# Interface mutations in an antibody Fv against an Ignisphaera ArsR family regulator

The starting design is an antibody Fv that sits across helical and strand residues of an ArsR family transcriptional regulator from Ignisphaera.

Target sequence: MFVKRRIQQKILEYLKERGEATDKELLEIIGKEFSISYTDLLKILMYLEIEGYIEVKLLKDSFNIVQKTASKRRIL

Starting design: VH: EVQLVQSGAEVKKPGSSVKVSCKASGGDFSLNHISWVRQAPGQGLEWMGVIIPLYDSTNYAQKFQGRVTITADESTSTAYMELSSLRSEDTAVYYCARRVFATDWIDYWGQGTLVTVSS VL: NFMLTQPHSVSESPGKTVTISCTRSSGSIGSYPVQWYQQRPGSAPTTVIYEDSKRPSGVPDRFSGSIDSSSNSASLTISGLKTEDEADYYCQSRGSNRLIMVFGGGTKLTVL

Predicted structure:
């Protein structure tokens, strides 16, 4: 299934342009093109953080996602 | 309320293996990162490794690579740490510790499991 | 790859203030958040400071944390020392891989 990979690429492209985003912003942007639940977004964010592409920070009632500078990354 | 409950103390012979369990209650286990940290008598805290149960993803400290295996069972909300080829230097209290996704600190510790390795 | 160095022991009288240092061997101390854990004898550790200076609910405000970029160190400061503050204290941080935890060697605080 290539849909998860396309969502991951769209997230990383958005972060490359903006530097950071909230989970709500990402859900909105991804939801314009893909059918995705909030839970599926969290799983994708956890994967991207494990692979070293992003860092996720807990805010009061949301997450802030920041693109990581060239450290441990993989080509998607 | 989150609680981490570990299996009881064990006495082991050199060369054997030990498997310690850590049952989580409360919270969402799929968002947990479970670390294992040990402490030899009179010594400091030593990080052994971590599992992200949702992805069965592990990361081990180099010192333990090849001897430690960390696993998890989402259906029972339980993490396991197995240490093989035990030596007397492995005598320690073994802690499981929870870090929630997107955080950098441990918010809950298990009560600890004493493993004694003696000949 | 880095180490966190703490003094082996510190001591101070009740009511006074003590500071425990935690020096990072490579990379900037300010690049990654620093945690402090308290471990009383016979007990599991508990968090007293997270993200450099924040206190979990229930931790008294006489516990504070700070960062000093000039010495590349973090500090745990305990004011108004009480006998129940006698414990081992560990700093902890990370590098670029969030999954890996590095602990300092620990500091035994004695309240005399």
């Amino acid at each position: 299934m290539f849909v998860k990979r396309r969502i991951q690429q769209k997230i990383l492209e958005y972060l490359k342009e903006r530097g950071e985003a909230t989970d709500k912003e990402l859900l909105e942007i991804i939801g314009k093109e893909f059918s995705i639940s909030y839970t599926d977004l969290l799983k994708i964010l956890m994967y991207l953080e494990i692979e070293g592409y992003i860092e996720v920070k807990l805010l009061k009632d949301s997450f802030n996602i920041v693109q990581k500078t060239a450290s441990k990354r993989r080509i998607l | 309320e989150v609680q981490l409950v570990q299996s009881g103390a064990e006495v082991k012979k050199p060369g054997s293996s030990v498997k310690v369990s850590c049952k989580a209650s409360g919270g969402d286990f799929s968002l947990n990162h479970i670390s294992w940290v040990r402490q030899a008598p009179g010594q400091g805290l030593e990080w052994m490794g971590v599992i992200i149960p949702l992805y069965d993803s592990t990361n081990y400290a180099q010192k333990f690579q090849g001897r430690v295996t960390i696993t998890a069972d989402e259906s029972t909300s339980t993490a396991y740490m197995e240490l093989s080829s035990l030596r007397s230097e492995d005598t320690a209290v073994y802690y499981c510790a929870r870090r929630v996704f997107a955080t950098d600190w441990i918010d809950y510790w298990g009560q600890g499991t004493l493993v004694t390795v003696s000949s | 790859n880095f180490m966190l160095t703490q003094p082996h022991s510190v001591s101070e009288s009740p009511g006074k203030t003590v500071t425990i240092s935690c020096t990072r061997s490579s990379g900037s101390i300010g690049s990654y958040p620093v945690q402090w854990y308290q471990q009383r004898p016979g007990s599991a550790p508990t968090t007293v400071i997270y993200e450099d200076s924040k206190r979990p609910s229930g931790v008294p405000d006489r516990f504070s944390g700070s960062i000093d970029s000039s010495s590349n160190s973090a500090s745990l400061t305990i004011s108004g020392l009480k006998t129940e503050d006698e414990a081992d204290y560990y700093c902890q941080s990370r590098g670029s891989n969030r999954l890996i935890m590095v602990f300092g060697g620990g500091t035994k605080l004695t309240v005399l």

The prefixes H: and L: mark the binder's heavy and light chains, and unprefixed residues belong to the target. Numbering runs sequentially along each chain rather than by an antibody scheme.

H:His33, H:Ile52, H:Leu54 and H:Tyr55 gather around the helical residue Met46. In CDR-H3, H:Phe101 reaches from there to the strand residues Val56 and Phe63, which H:Ala102 also meets. CDR-L3 adds salt bridges to Glu49 and Glu55 and a backbone hydrogen bond to Lys68.

All structures and binding outcomes here are predictions, with no measurements behind them. Each mutant is built on the running best, initially the starting design, and compared with it.

## Leucine in place of H:Phe101

Leucine in place of H:Phe101 is predicted to diminish binding. The phenylalanine lies against Leu45, Met46, Val56 and Phe63, whereas the mutant cannot be placed reliably. Leucine may be too small to span this hydrophobic patch.

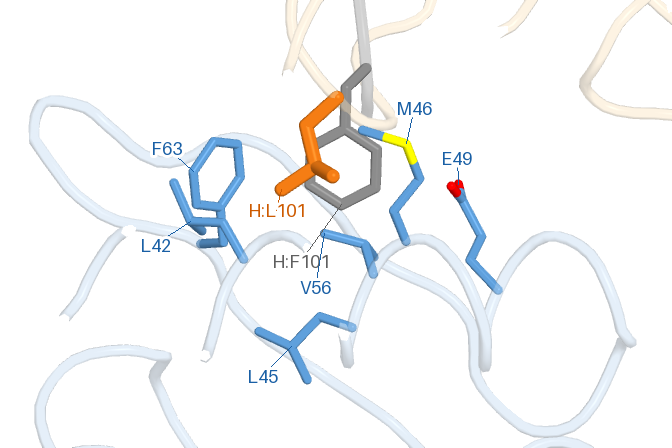
Leucine in place of H:Phe101, with the old side chain gray, the new one orange, and target residues including Leu45, Met46, Val56 and Phe63 blue. Dashes in these pictures mark polar contacts in a single prediction; only those that persist from model to model count as bonds in the text.

## Serine in place of L:Arg94

With serine in place of L:Arg94, predicted affinity is lower. Arginine forms a salt bridge with Glu55, for which serine has neither the charge nor the reach. That loss may contribute, but the mutant's position on the target is too uncertain to tell.

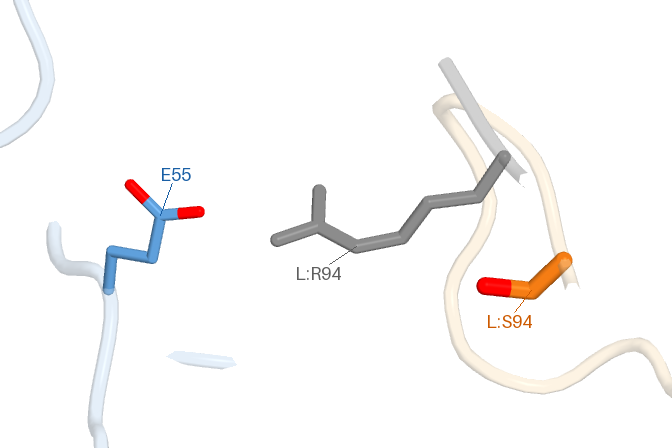
Serine in place of L:Arg94, shown with Glu55.

## Phenylalanine in place of H:Ile52

Phenylalanine in place of H:Ile52 ranks worse. This CDR-H2 isoleucine rests on Met46 and Ile50, and no dependable binding geometry emerges for the mutant. A rigid, larger ring plausibly crowds the helix.

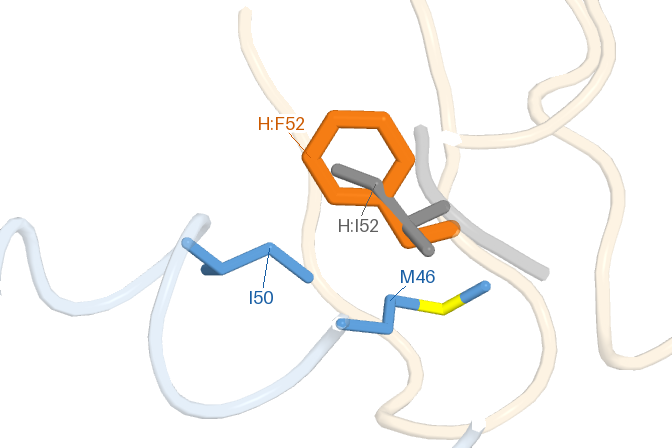
Phenylalanine in place of H:Ile52, shown with Met46 and Ile50.

## Glycine in place of H:Ala102

Glycine in place of H:Ala102 is predicted to boost binding greatly, and this mutant becomes the running best. Alanine's contacts with Val56 and Phe63 give way to a hydrogen bond between the glycine and Leu58 backbones. L:Glu51 gains a salt bridge to Lys57, while H:Tyr55 loses its hydrogen bond to the Lys43 backbone and L:Arg98 its packing against Glu49. Removing the methyl group probably lets the loop draw close enough to pair with the strand.

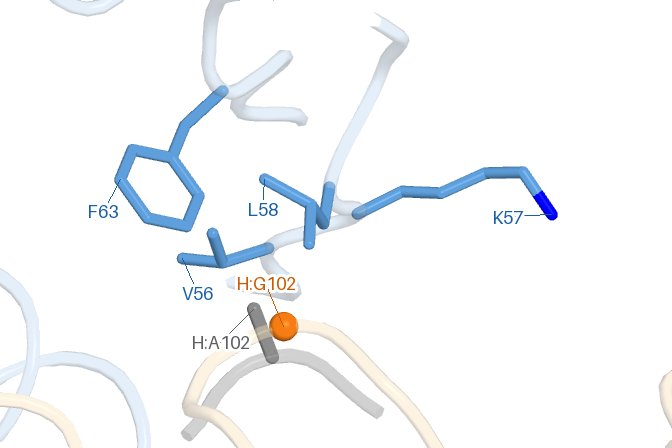
Glycine in place of H:Ala102, shown with Val56, Lys57, Leu58 and Phe63.

## Tyrosine in place of H:Phe101

Predicted affinity decreases with tyrosine in place of H:Phe101. The ring keeps Leu42, Leu45 and Met46 and gains hydrogen bonds to Glu49 and the Leu45 backbone, but leaves Val56 and Phe63. The binder shifts, adding helix contacts while losing those with Lys57 and Leu58. Satisfying the hydroxyl appears to cost the hold on the strand.

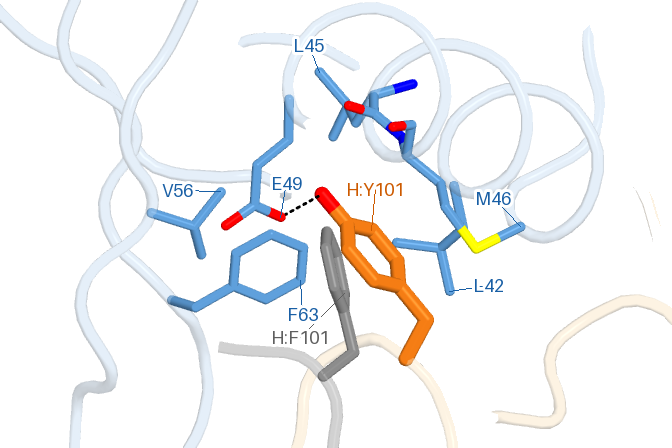
Tyrosine in place of H:Phe101, shown with Leu42, Leu45, Met46, Glu49, Val56 and Phe63.

## Isoleucine in place of H:Leu31

Isoleucine in place of H:Leu31 is expected to hurt binding. The CDR-H1 leucine only grazes Leu42, Met46 and Phe63. Isoleucine settles against Met46, but H:Phe101 loses contact with Leu45, suggesting that branching nearer the backbone disturbs neighbouring packing.

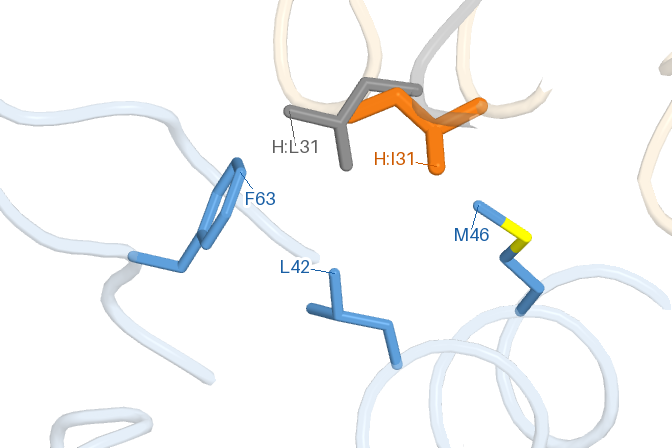
Isoleucine in place of H:Leu31, shown with Leu42, Met46 and Phe63.

## Tyrosine in place of H:His33

With tyrosine in place of H:His33, predicted affinity is higher, and the mutation joins the running best. Histidine at this CDR-H1 position skims Met46, and tyrosine makes similarly faint contact with Met46 and Glu49. The contacts do not explain the gain.

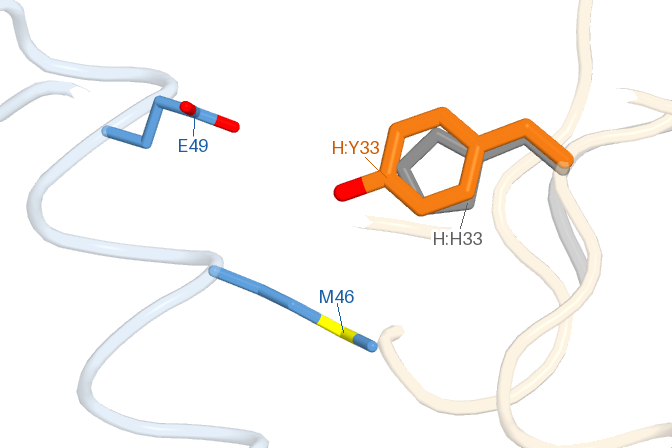
Tyrosine in place of H:His33, shown with Met46 and Glu49.

## Alanine in place of H:Gly102

Alanine in place of H:Gly102 ranks worse, so glycine stays. The restored methyl group meets Val56 and Phe63, but the backbone bond to Leu58 disappears and H:Phe101 parts from Phe63. Rearranged contacts around Met46 and Lys43 apparently fail to make up for the lost strand pairing.

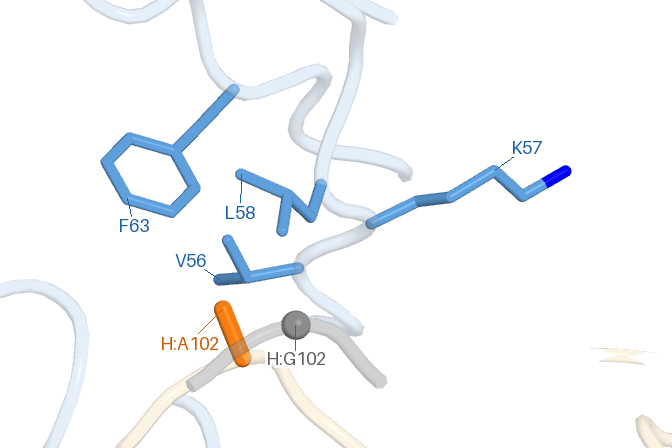
Alanine in place of H:Gly102, shown with Val56, Lys57, Leu58 and Phe63.

## Valine in place of L:Arg98

Valine in place of L:Arg98 is predicted to diminish binding. Arginine lies along Glu49, forms a salt bridge with it and donates a hydrogen bond to the Val56 backbone. Valine keeps only the packing, the binder moves, and L:Arg94 loses its bridge to Glu55. A short, branched side chain may lack the reach this site needs.

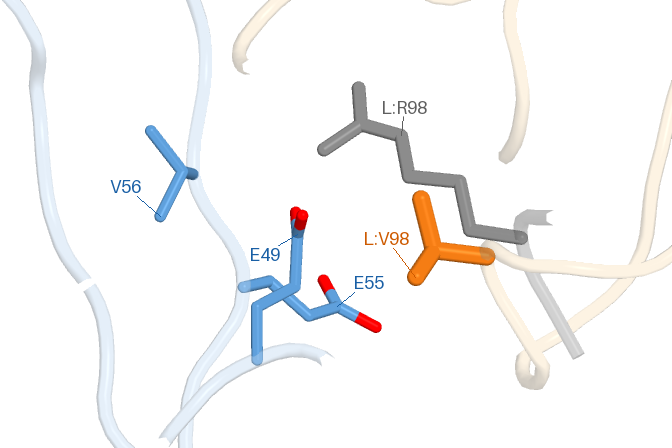
Valine in place of L:Arg98, shown with Glu49, Glu55 and Val56.

## Tyrosine in place of H:Gly102

Predicted affinity is lower with tyrosine in place of H:Gly102. The ring finds Leu42 and Phe63, but the binder is displaced, and Leu58 loses both the backbone bond and its contact with H:Thr103. Added hydrophobic surface seems a poor exchange for close approach to the strand.

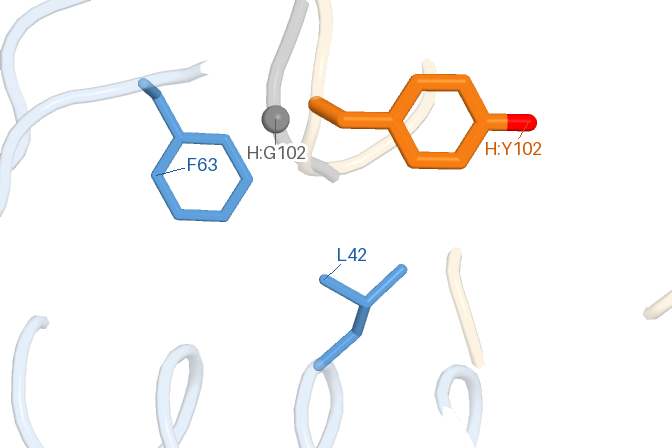
Tyrosine in place of H:Gly102, shown with Leu42 and Phe63, with the previous binder superposed on the new pose.

## Histidine in place of L:Arg98

Histidine in place of L:Arg98 ranks far worse. It merely brushes Glu49, without arginine's salt bridge or bond to the Val56 backbone. The short, mostly neutral ring probably cannot follow arginine's path, and new contacts from H:Tyr33 to Met46 and Glu49 do not compensate.

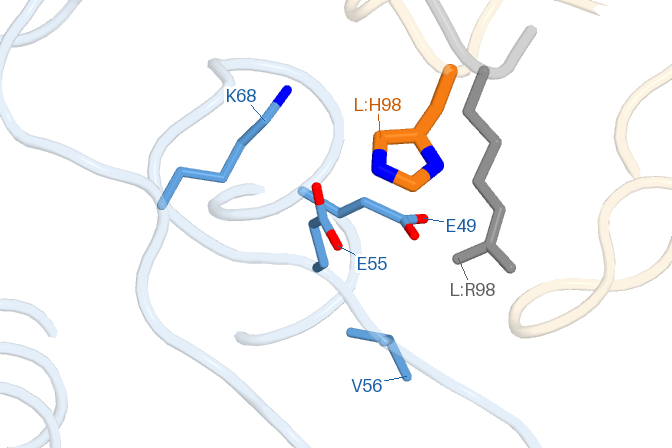
Histidine in place of L:Arg98, shown with Glu49, Glu55, Val56 and Lys68.

## Isoleucine in place of H:Leu54

With isoleucine in place of H:Leu54, predicted affinity decreases. The CDR-H2 leucine covers Leu42, Lys43 and Met46, whereas isoleucine retains only Lys43. As these residues are isomers, shape is the likely cause, with leucine's more distant branch spreading further across the helix.

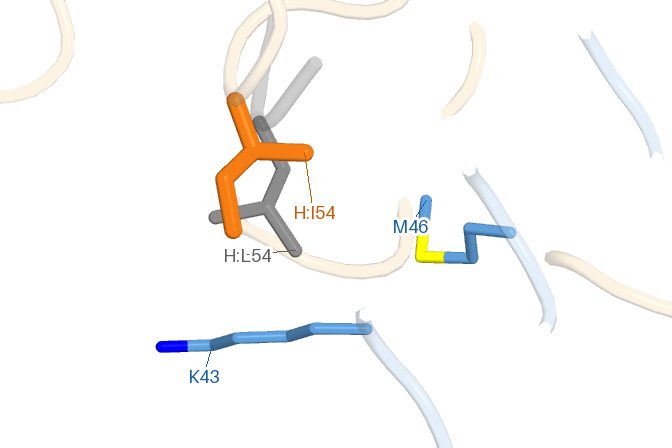
Isoleucine in place of H:Leu54, shown with Lys43 and Met46, with the previous binder superposed on the new pose.

## Isoleucine in place of H:Tyr33

Isoleucine in place of H:Tyr33 leaves predicted affinity essentially unchanged, and the running best keeps tyrosine. The faint contacts with Met46 and Glu49 are replaced by nothing persistent, while H:Leu31 picks up Leu42 and H:Tyr55 picks up Lys43. Direct contact from this position therefore seems dispensable.

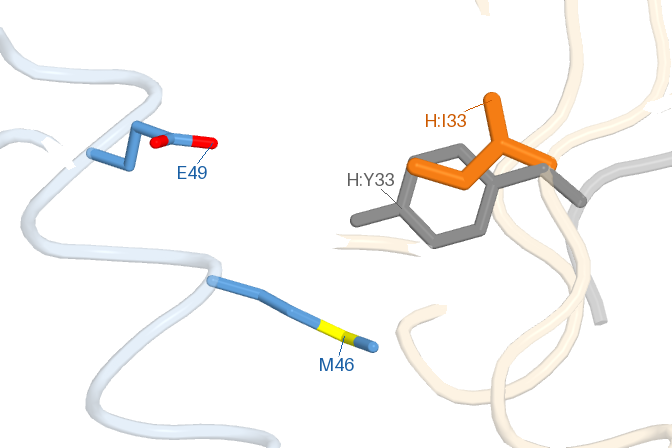
Isoleucine in place of H:Tyr33, shown with Met46 and Glu49.

## Isoleucine in place of H:Tyr55

Predicted affinity increases with isoleucine in place of H:Tyr55, and the mutation is carried forward. Tyrosine leans on Tyr47 and Ile50, whereas isoleucine nestles among Lys43, Met46 and Tyr47. H:Leu31 also gains packing against Leu42, and H:Tyr33 against Met46. The compact aliphatic group in CDR-H2 may fit the helix more closely and let the neighbouring loop settle.

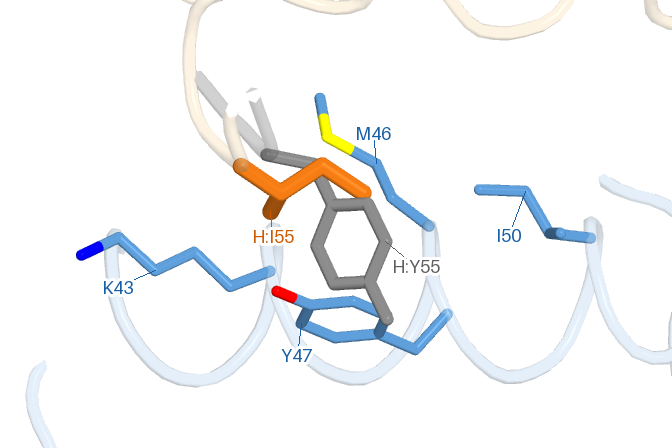
Isoleucine in place of H:Tyr55, shown with Lys43, Met46, Tyr47 and Ile50.

## Methionine in place of L:Arg98

Methionine in place of L:Arg98 ranks about level with the running best, which retains arginine. Methionine still lies along Glu49 but makes neither the salt bridge nor the bond to Val56. The links from L:Arg94 to Glu55, L:Ser96 to Lys68 and H:Ile52 to Met46 also lapse, and the contacts do not show why this costs so little. Set beside valine and histidine, the result suggests that length and flexibility matter more here than charge.

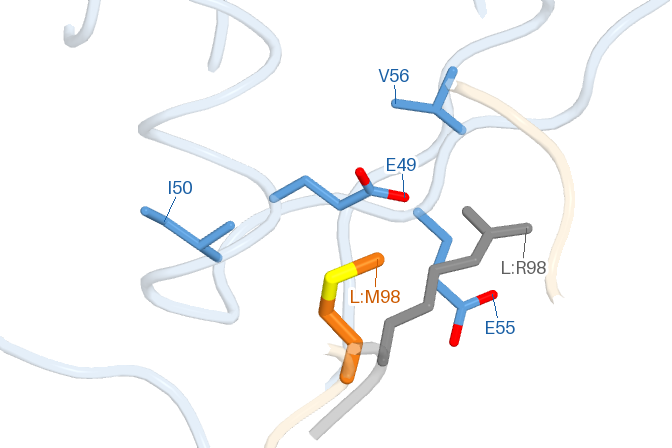
Methionine in place of L:Arg98, shown with Glu49, Ile50, Glu55 and Val56.

## Tyrosine in place of H:Gly102, alongside H:Ile55

Tyrosine in place of H:Gly102, now in a design carrying H:Ile55, is expected to hurt binding severely. Glycine pairs with the Leu58 backbone, whereas this mutant has no trustworthy modelled placement. The ring probably obstructs that pairing, although why the penalty is larger in this background is unclear.

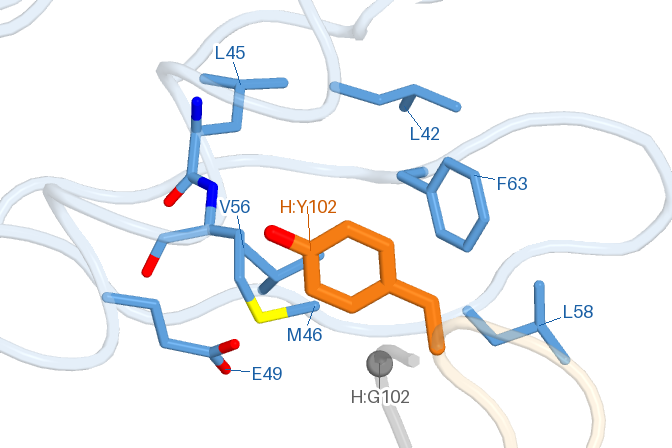
Tyrosine in place of H:Gly102, shown with target residues including Leu42, Val56, Leu58 and Phe63.

## Arginine in place of H:Gly102

With arginine in place of H:Gly102, predicted affinity is far lower. The modelled complex is too uncertain to show what replaces glycine's bond to Leu58. As with alanine and tyrosine, the simplest inference is that a side chain keeps the loop from the strand.

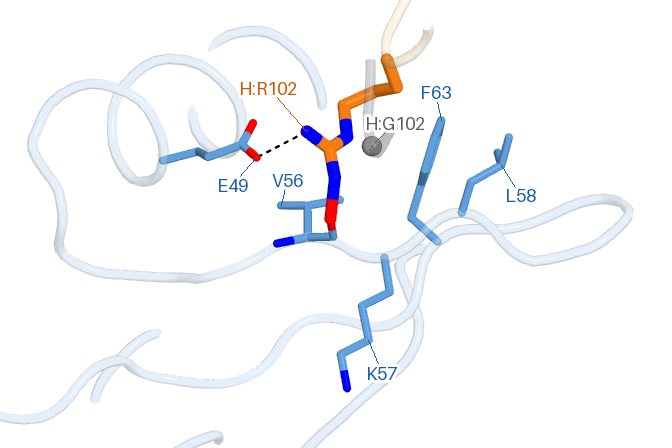
Arginine in place of H:Gly102, shown with Glu49, Val56, Lys57, Leu58 and Phe63.

## The design with H:Tyr33, H:Ile55 and H:Gly102

The best design overall carries tyrosine in place of H:His33, isoleucine in place of H:Tyr55 and glycine in place of H:Ala102. It ranks far better than the start, and its interface is predicted with confidence.

Final design: VH: EVQLVQSGAEVKKPGSSVKVSCKASGGDFSLNYISWVRQAPGQGLEWMGVIIPLIDSTNYAQKFQGRVTITADESTSTAYMELSSLRSEDTAVYYCARRVFGTDWIDYWGQGTLVTVSS VL: NFMLTQPHSVSESPGKTVTISCTRSSGSIGSYPVQWYQQRPGSAPTTVIYEDSKRPSGVPDRFSGSIDSSSNSASLTISGLKTEDEADYYCQSRGSNRLIMVFGGGTKLTVL

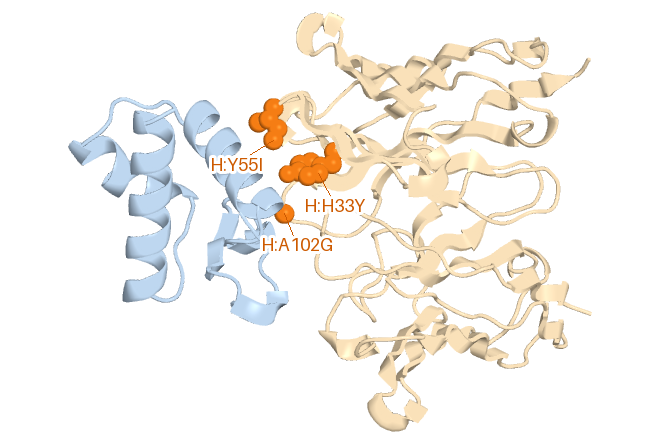
The whole final complex, with the target pale blue, the binder pale orange and the side chains that differ from the start as orange spheres.

## What this target wants from a binder

The predictions favor hydrophobic coverage of the helix around Met46, combined with backbone pairing at Leu58. Phenylalanine at H:101 links these surfaces by touching Leu42, Leu45, Met46, Val56 and Phe63, and glycine at H:102 makes the backbone bond. Along the helix, the preferred residues are leucine at H:31 and H:54 and isoleucine at H:52 and H:55. At H:33, tyrosine outranks histidine, and isoleucine does about as well as tyrosine.

Near the acidic Glu49 and Glu55, the predictions favor arginine over serine at L:94 and a long, flexible residue, arginine or methionine, at L:98. The salt bridges themselves may not be essential.

They disfavor alanine or larger residues at H:102, leucine or tyrosine at H:101, phenylalanine at H:52, isoleucine at H:31 or H:54, and valine or histidine at L:98. Extra contacts gained at the expense of the Leu58 backbone bond consistently accompany lower predicted affinity.